The target was an mRNA interferase from Actinomycetota, or possibly one domain of it. The site addressed by the binder, a nanobody, combined a glycine- and aromatic-containing loop with a helical face bearing valines and arginines.

Target sequence: MVGGGVRRGKVYWANLEPVIGSEQGGRRPVLVVQNDTGNRFAQHTIIAVITSNTDVAGYPFGVGLPSEMLGKPSAVNCSHVRTIDKRRLSGAPACMLDDATMRRVDVALRVSLGL

Starting nanobody sequence: QVQLVESGGGLVQAGGSLRLSCAASGSTFTFDWMGWYRQAPGKQRDFLAVISIGGNAVYADSVKGRFTISRDNAKNTAYLQMNSLKVEDTAVYYCAAWTLGDKMNNYWGQGTQVTVSS

Predicted complex (target, then binder):
Amino acid sequence: MVGGGVRRGKVYWANLEPVIGSEQGGRRPVLVVQNDTGNRFAQHTIIAVITSNTDVAGYPFGVGLPSEMLGKPSAVNCSHVRTIDKRRLSGAPACMLDDATMRRVDVALRVSLGL
Amino acid sequence: QVQLVESGGGLVQAGGSLRLSCAASGSTFTFDWMGWYRQAPGKQRDFLAVISIGGNAVYADSVKGRFTISRDNAKNTAYLQMNSLKVEDTAVYYCAAWTLGDKMNNYWGQGTQVTVSS
Repeated sequence: MVGGGVRRGKVYWANLEPVIGSEQGGRRPVLVVQNDTGNRFAQHTIIAVITSNTDVAGYPFGVGLPSEMLGKPSAVNCSHVRTIDKRRLSGAPACMLDDATMRRVDVALRVSLGL
Repeated sequence: QVQLVESGGGLVQAGGSLRLSCAASGSTFTFDWMGWYRQAPGKQRDFLAVISIGGNAVYADSVKGRFTISRDNAKNTAYLQMNSLKVEDTAVYYCAAWTLGDKMNNYWGQGTQVTVSS
């Protein structure tokens, strides 16, 4: 795997097709949220979808990202969490979120999952 | 129109307690979530707590064990009980509420000042 492998906090472009119903598809950035033990040993990982719909950042399950990170205003949508095969992740990681941002993601995931 | 109004802020000594209230008006519906944030001068707005319509709460690590969020759905009101207050809890505290119905909306109050003196 390029870039030292899949790790929690890395953002990749991913192809999310095929999908069913209201699932978010297409090629889009995703944030790896699976723990790194799972990332090391499994062929799959767990991601949260990143969207250009920045209204998401106004919700407790959303985390706004600076425009500079992906070249446009973006937000992590922790209400859209998927297990995916790592082969859906293409190229080197686009970026790595800092610890402060990942702590906000952690809270957003707890809100989404009721933990 | 929906308005959120915070109350209960003020000056309190470190180690003390304060109870914030957030009353909603202009709404005929119950919010899916209500929550509390704070912002100190020159800092980003920080998440503190959120509570679902069913009463499940999530807290930021920095306030877990000291702050308790609750809500009264009949009064469309949320509360934040703040105990063991520290000087670093000094901030403007904002109430927020969210709906997920036909149109997703978020609502924000104007904020109430909490100042913790040593």

All structures and changes in binding were computed, not measured. Residues were numbered sequentially along each chain, not by an antibody scheme. Each mutant was compared with the parent sequence, the best design up to that point.

Mutating valine 50 to isoleucine and leucine 100 to valine was predicted to destabilize the complex. In the parent, Val50 in CDR2 lay against target Pro60 and Val111, and Leu100 in CDR3 against target Tyr59. The mutant could not be placed reliably, and either mutation may have spoiled this nonpolar fit.

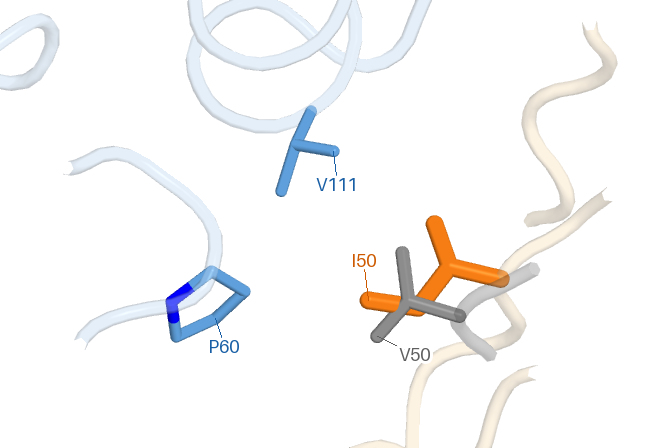
Valine 50 to isoleucine near target Pro60 and Val111, with the old side chain gray, the new one orange and target residues blue. Only one of the repeated predictions is pictured each time, with dashes for its possible hydrogen bonds; some don't hold up in repeat predictions, and the text doesn't count them.

Asparagine 106 to tyrosine was strongly disfavored by the calculation. Asn106 in CDR3 had hydrogen-bonded to the backbone of target Gly58. No dependable pose emerged, but a large ring probably lacked room so close to the target's main chain.

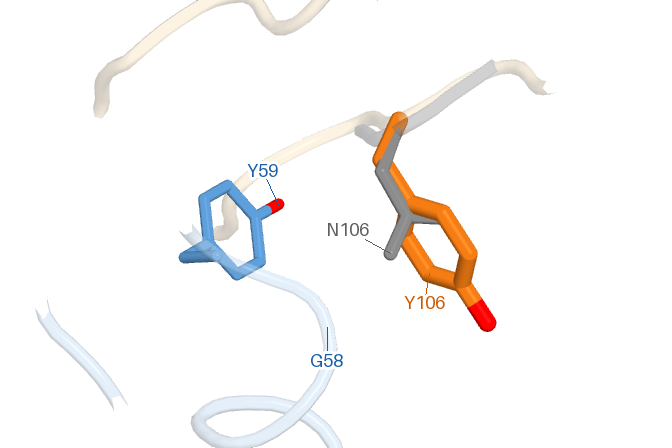
Asparagine 106 to tyrosine, overlaid on the parent's pose, with target Gly58 and Tyr59.

With methionine 104 to isoleucine and asparagine 105 to phenylalanine, predicted affinity fell. Both original CDR3 residues had made backbone hydrogen bonds to target Tyr59, and Met104 also rested against it. The mutant's binding mode was uncertain, and the loss could not be assigned to either mutation.

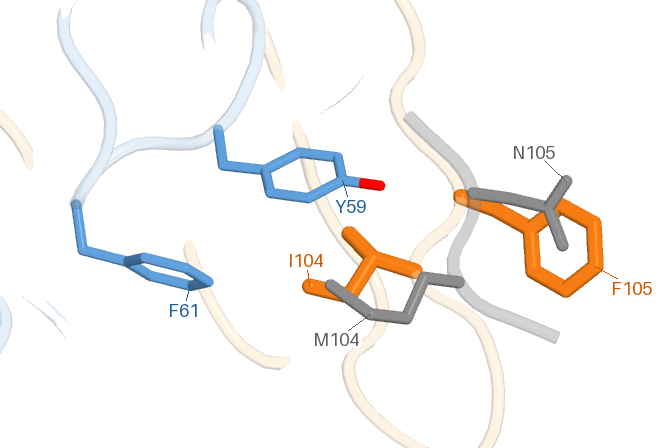
Methionine 104 to isoleucine and asparagine 105 to phenylalanine, with target Tyr59 and Phe61.

Tryptophan 98 to methionine was predicted to destabilize the complex severely. Trp98 in CDR3 had hydrogen-bonded to the backbone of target Gly58 while covering target Tyr59 and Pro60. Methionine has neither the indole NH nor the broad ring, a likely explanation, although the mutant gave no trustworthy model.

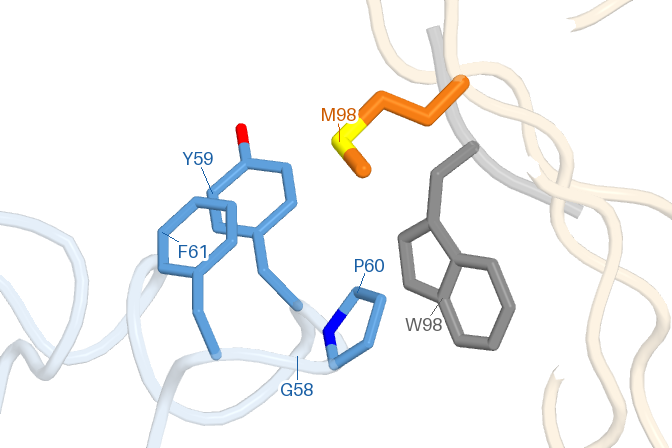
Tryptophan 98 to methionine, with target Gly58, Tyr59, Pro60 and Phe61.

The calculation disfavored valine 50 to tyrosine and left its pose unresolved. Together with the earlier isoleucine-containing mutant, this suggested that the space beside target Pro60 and Val111 suited a compact side chain.

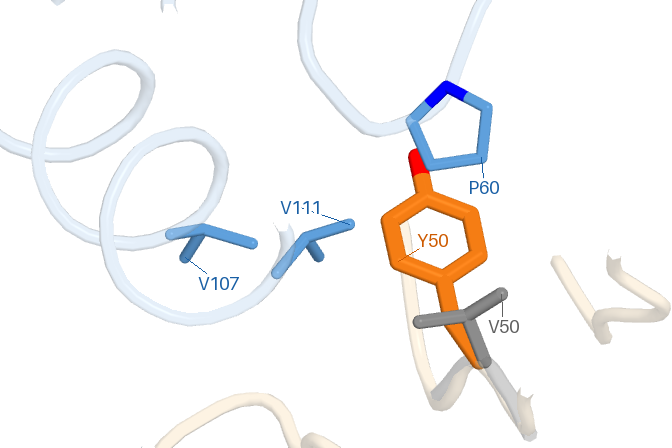
Valine 50 to tyrosine, with target Pro60, Val107 and Val111.

Valine 58 to alanine lowered predicted affinity. Val58 in CDR2 had leaned on Arg110 and Val111 of the target helix. Shortening it presumably sacrificed nonpolar contact, though the mutant could not be positioned with confidence.

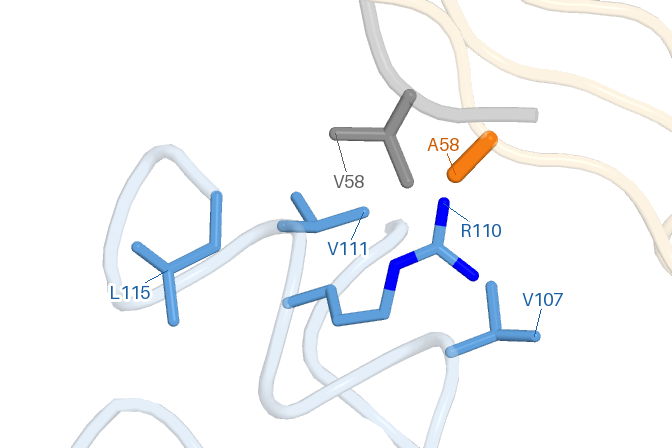
Valine 58 to alanine, with target Val107, Arg110, Val111 and Leu115.

Asparagine 105 to lysine left predicted affinity essentially unchanged. The hydrogen bond to target Tyr59 came from the binder's backbone and survived the exchange, which probably explained the tolerance. The starting design remained the parent sequence.

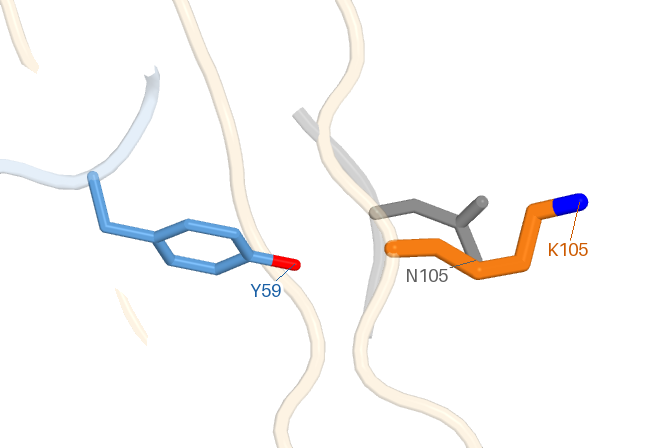
Asparagine 105 to lysine, with target Tyr59.

Asparagine 56 to lysine with valine 58 to tyrosine was predicted to stabilize the complex. Asn56 in CDR2 had made no lasting contact, whereas Lys56 hydrogen-bonded to the backbone of target Gly114. Tyr58 kept valine's partners, target Arg110 and Val111, while offering them a broader surface.

The nanobody also shifted. Its framework residues Phe47 and Trp108 gained contact with target Arg104 and Gly58, respectively, and its Asp61 formed a salt bridge with target Arg103. Binder Trp33 lost contact with target Phe61, binder Val50 left target Val111, and binder Tyr59 lost its backbone hydrogen bond to target Arg110. Neither mutation could be credited alone, and both were carried forward.

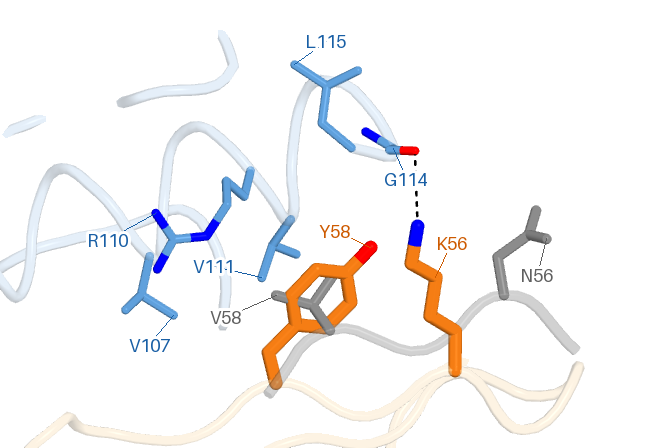
Asparagine 56 to lysine and valine 58 to tyrosine, with target Val107, Arg110, Val111, Gly114 and Leu115.

On mutation of asparagine 106 to serine, predicted affinity rose. In the shifted pose, Asn106 only grazed target Asp55, Gly58 and Tyr59, and serine grazed Tyr59 alone. These contacts did not explain the gain, although a preference for a small residue would also fit the tyrosine result. Ser106 entered the parent sequence.

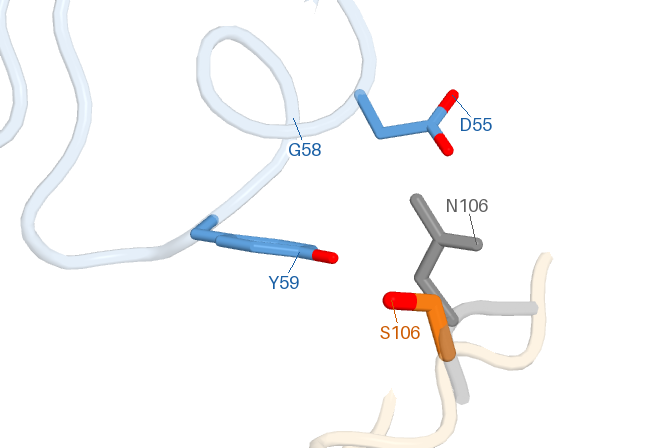
Asparagine 106 to serine, with target Asp55, Gly58 and Tyr59.

Lysine 56 to valine with tyrosine 59 to arginine, both in CDR2, sharply reduced predicted affinity. Val56 lost lysine's light contact with target Gly114 and Leu115, while Arg59, like the tyrosine, only brushed target Val107. New contacts from binder Tyr58 to target Leu115 and binder Asp61 to target Arg103 did not compensate. Lost reach at position 56 or added positive charge near the arginine-rich helix may have been responsible.

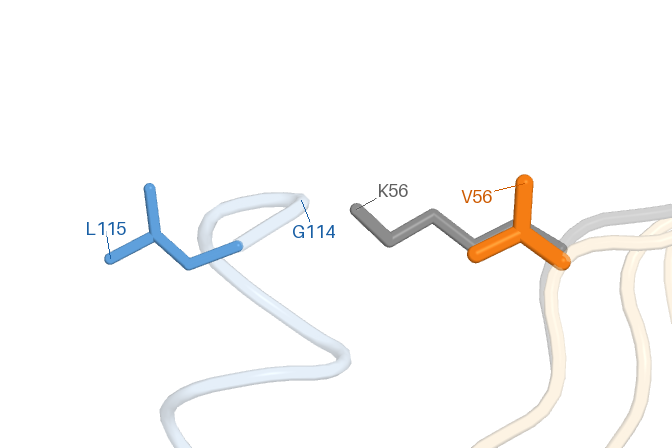
Lysine 56 to valine, with target Gly114 and Leu115.

Tyrosine 58 to isoleucine with methionine 104 to phenylalanine was heavily disfavored. Tyr58 had lain against target Arg110 and Val111, and Met104 against target Tyr59 and Phe61. Packing could have suffered at either the helix or the loop, and no reliable pose was available to show which.

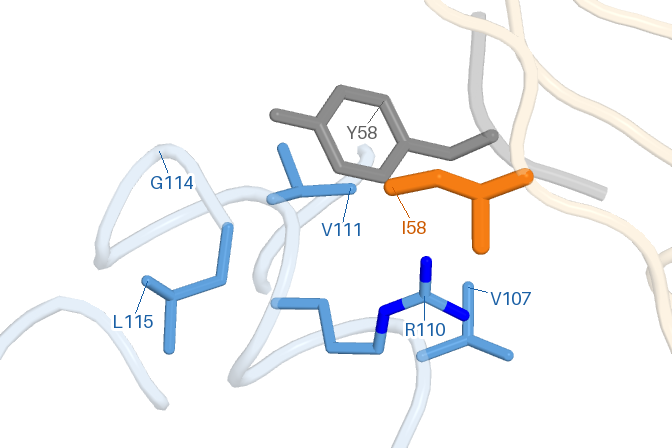
Tyrosine 58 to isoleucine, with target Val107, Arg110, Val111, Gly114 and Leu115.

Combining lysine 56 to histidine with tryptophan 98 to phenylalanine was predicted to destabilize the complex. His56 did not keep the light contact with target Gly114 and Leu115. Phe98 still covered target Gly58, Tyr59 and Pro60 but could not donate tryptophan's hydrogen bond to the Gly58 backbone. Binder Tyr37 bonded to that backbone instead, apparently without making up for the losses.

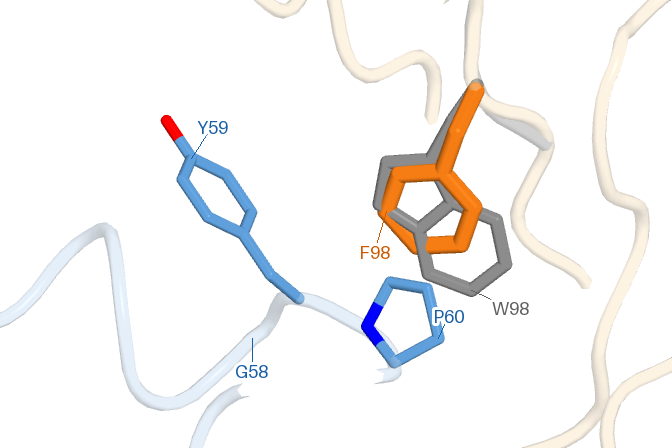
Tryptophan 98 to phenylalanine, with target Gly58, Tyr59 and Pro60.

Tryptophan 33 to methionine with asparagine 105 to lysine was favored by the calculation. Met33 in CDR1 retained tryptophan's contact with target Val111. Asn105 had by then no stable partner, whereas Lys105 lightly touched target Tyr59, against which binder Ser106 now also settled. Flexible methionine may have fitted more easily, but lysine had been tested alone only in the earlier pose, so their contributions could not be separated. Both were kept.

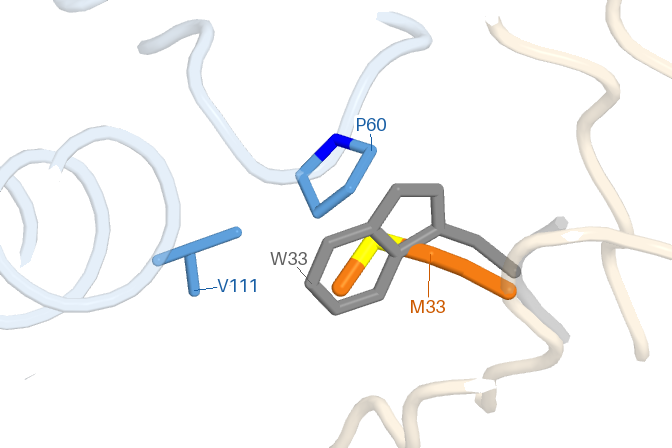
Tryptophan 33 to methionine, with target Pro60 and Val111.

With tyrosine 58 to glycine and tyrosine 59 to phenylalanine, predicted affinity fell steeply. Binder Tyr58 had been seated on target Arg110 and Val111, while binder Tyr59 scarcely reached target Val107. Removing the side chain at position 58 seemed the likelier cause, though it was not isolated and the pose was uncertain.

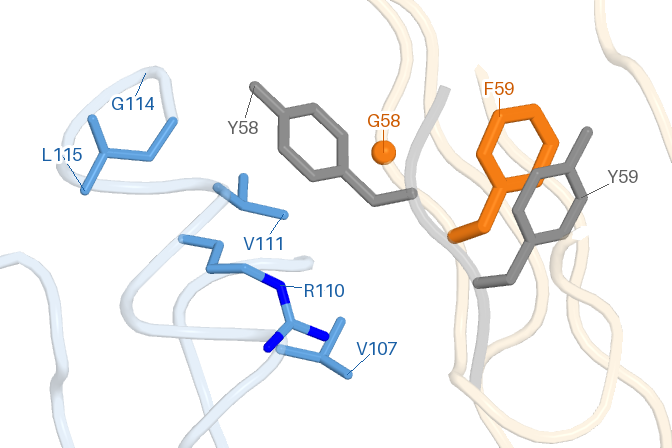
Tyrosine 58 to glycine and tyrosine 59 to phenylalanine, with target Val107, Arg110, Val111, Gly114 and Leu115.

Threonine 30 to isoleucine made no appreciable difference to predicted affinity. Neither residue at this CDR1 position engaged the target consistently. Elsewhere, binder Met33 gained contact with target Pro60, and binder Ser106 lost its packing against target Tyr59. The mutation was not retained.

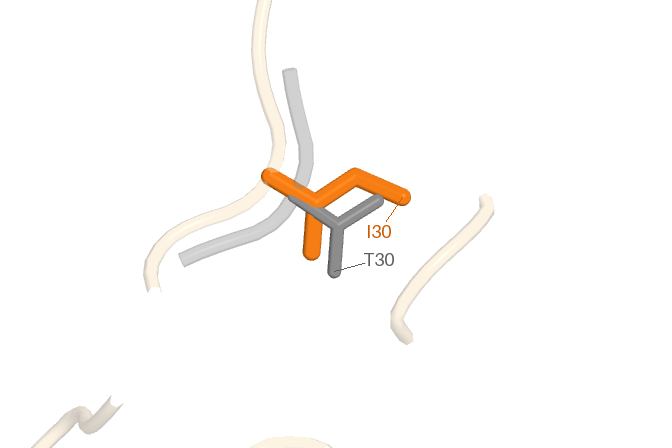
Threonine 30 to isoleucine, with no target residue near enough to be drawn.

Tyrosine 58 to lysine was predicted to destabilize the complex greatly. It removed the ring from target Arg110 and Val111 and introduced a positive charge where the arginine lay close by. Lost packing and repulsion were both plausible, although the mutant yielded no credible pose.

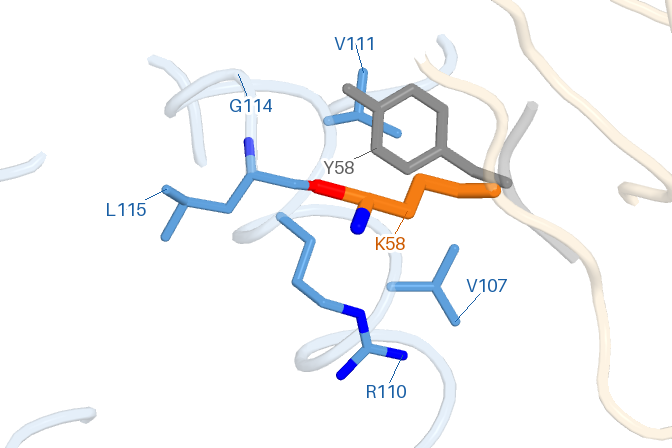
Tyrosine 58 to lysine, with target Val107, Arg110, Val111, Gly114 and Leu115.

The best design carried tryptophan 33 to methionine, asparagine 56 to lysine, valine 58 to tyrosine, asparagine 105 to lysine and asparagine 106 to serine. The calculation strongly favored it over the starting nanobody and modelled its interface with confidence.

Final nanobody sequence: QVQLVESGGGLVQAGGSLRLSCAASGSTFTFDMMGWYRQAPGKQRDFLAVISIGGKAYYADSVKGRFTISRDNAKNTAYLQMNSLKVEDTAVYYCAAWTLGDKMKSYWGQGTQVTVSS

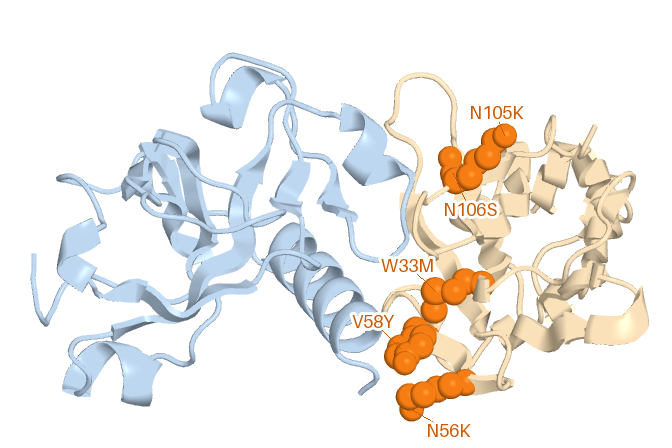
The final complex, with the target pale blue, the binder pale orange and side chains that differ from the start as orange spheres.

Overall, the predictions favored a binder that covered both the loop and the helix. At the loop, they favored tryptophan at binder position 98, able to bond to the backbone of target Gly58 while lying on Tyr59 and Pro60. Binder Leu100, Met104 and a small Ser106 surrounded target Tyr59, and a compact Val50 met target Pro60. At the helix, they favored tyrosine at binder position 58 against target Arg110 and Val111. It was accompanied by nonpolar Met33 and Phe47, by Asp61 paired with target Arg103, and by a long Lys56 reaching target Leu115.

Binder positions 30 and 105 tolerated the single mutations tested. The predictions disfavored bulky rings at positions 50 and 106, replacement of the indole at 98, and very small or positively charged residues at 58.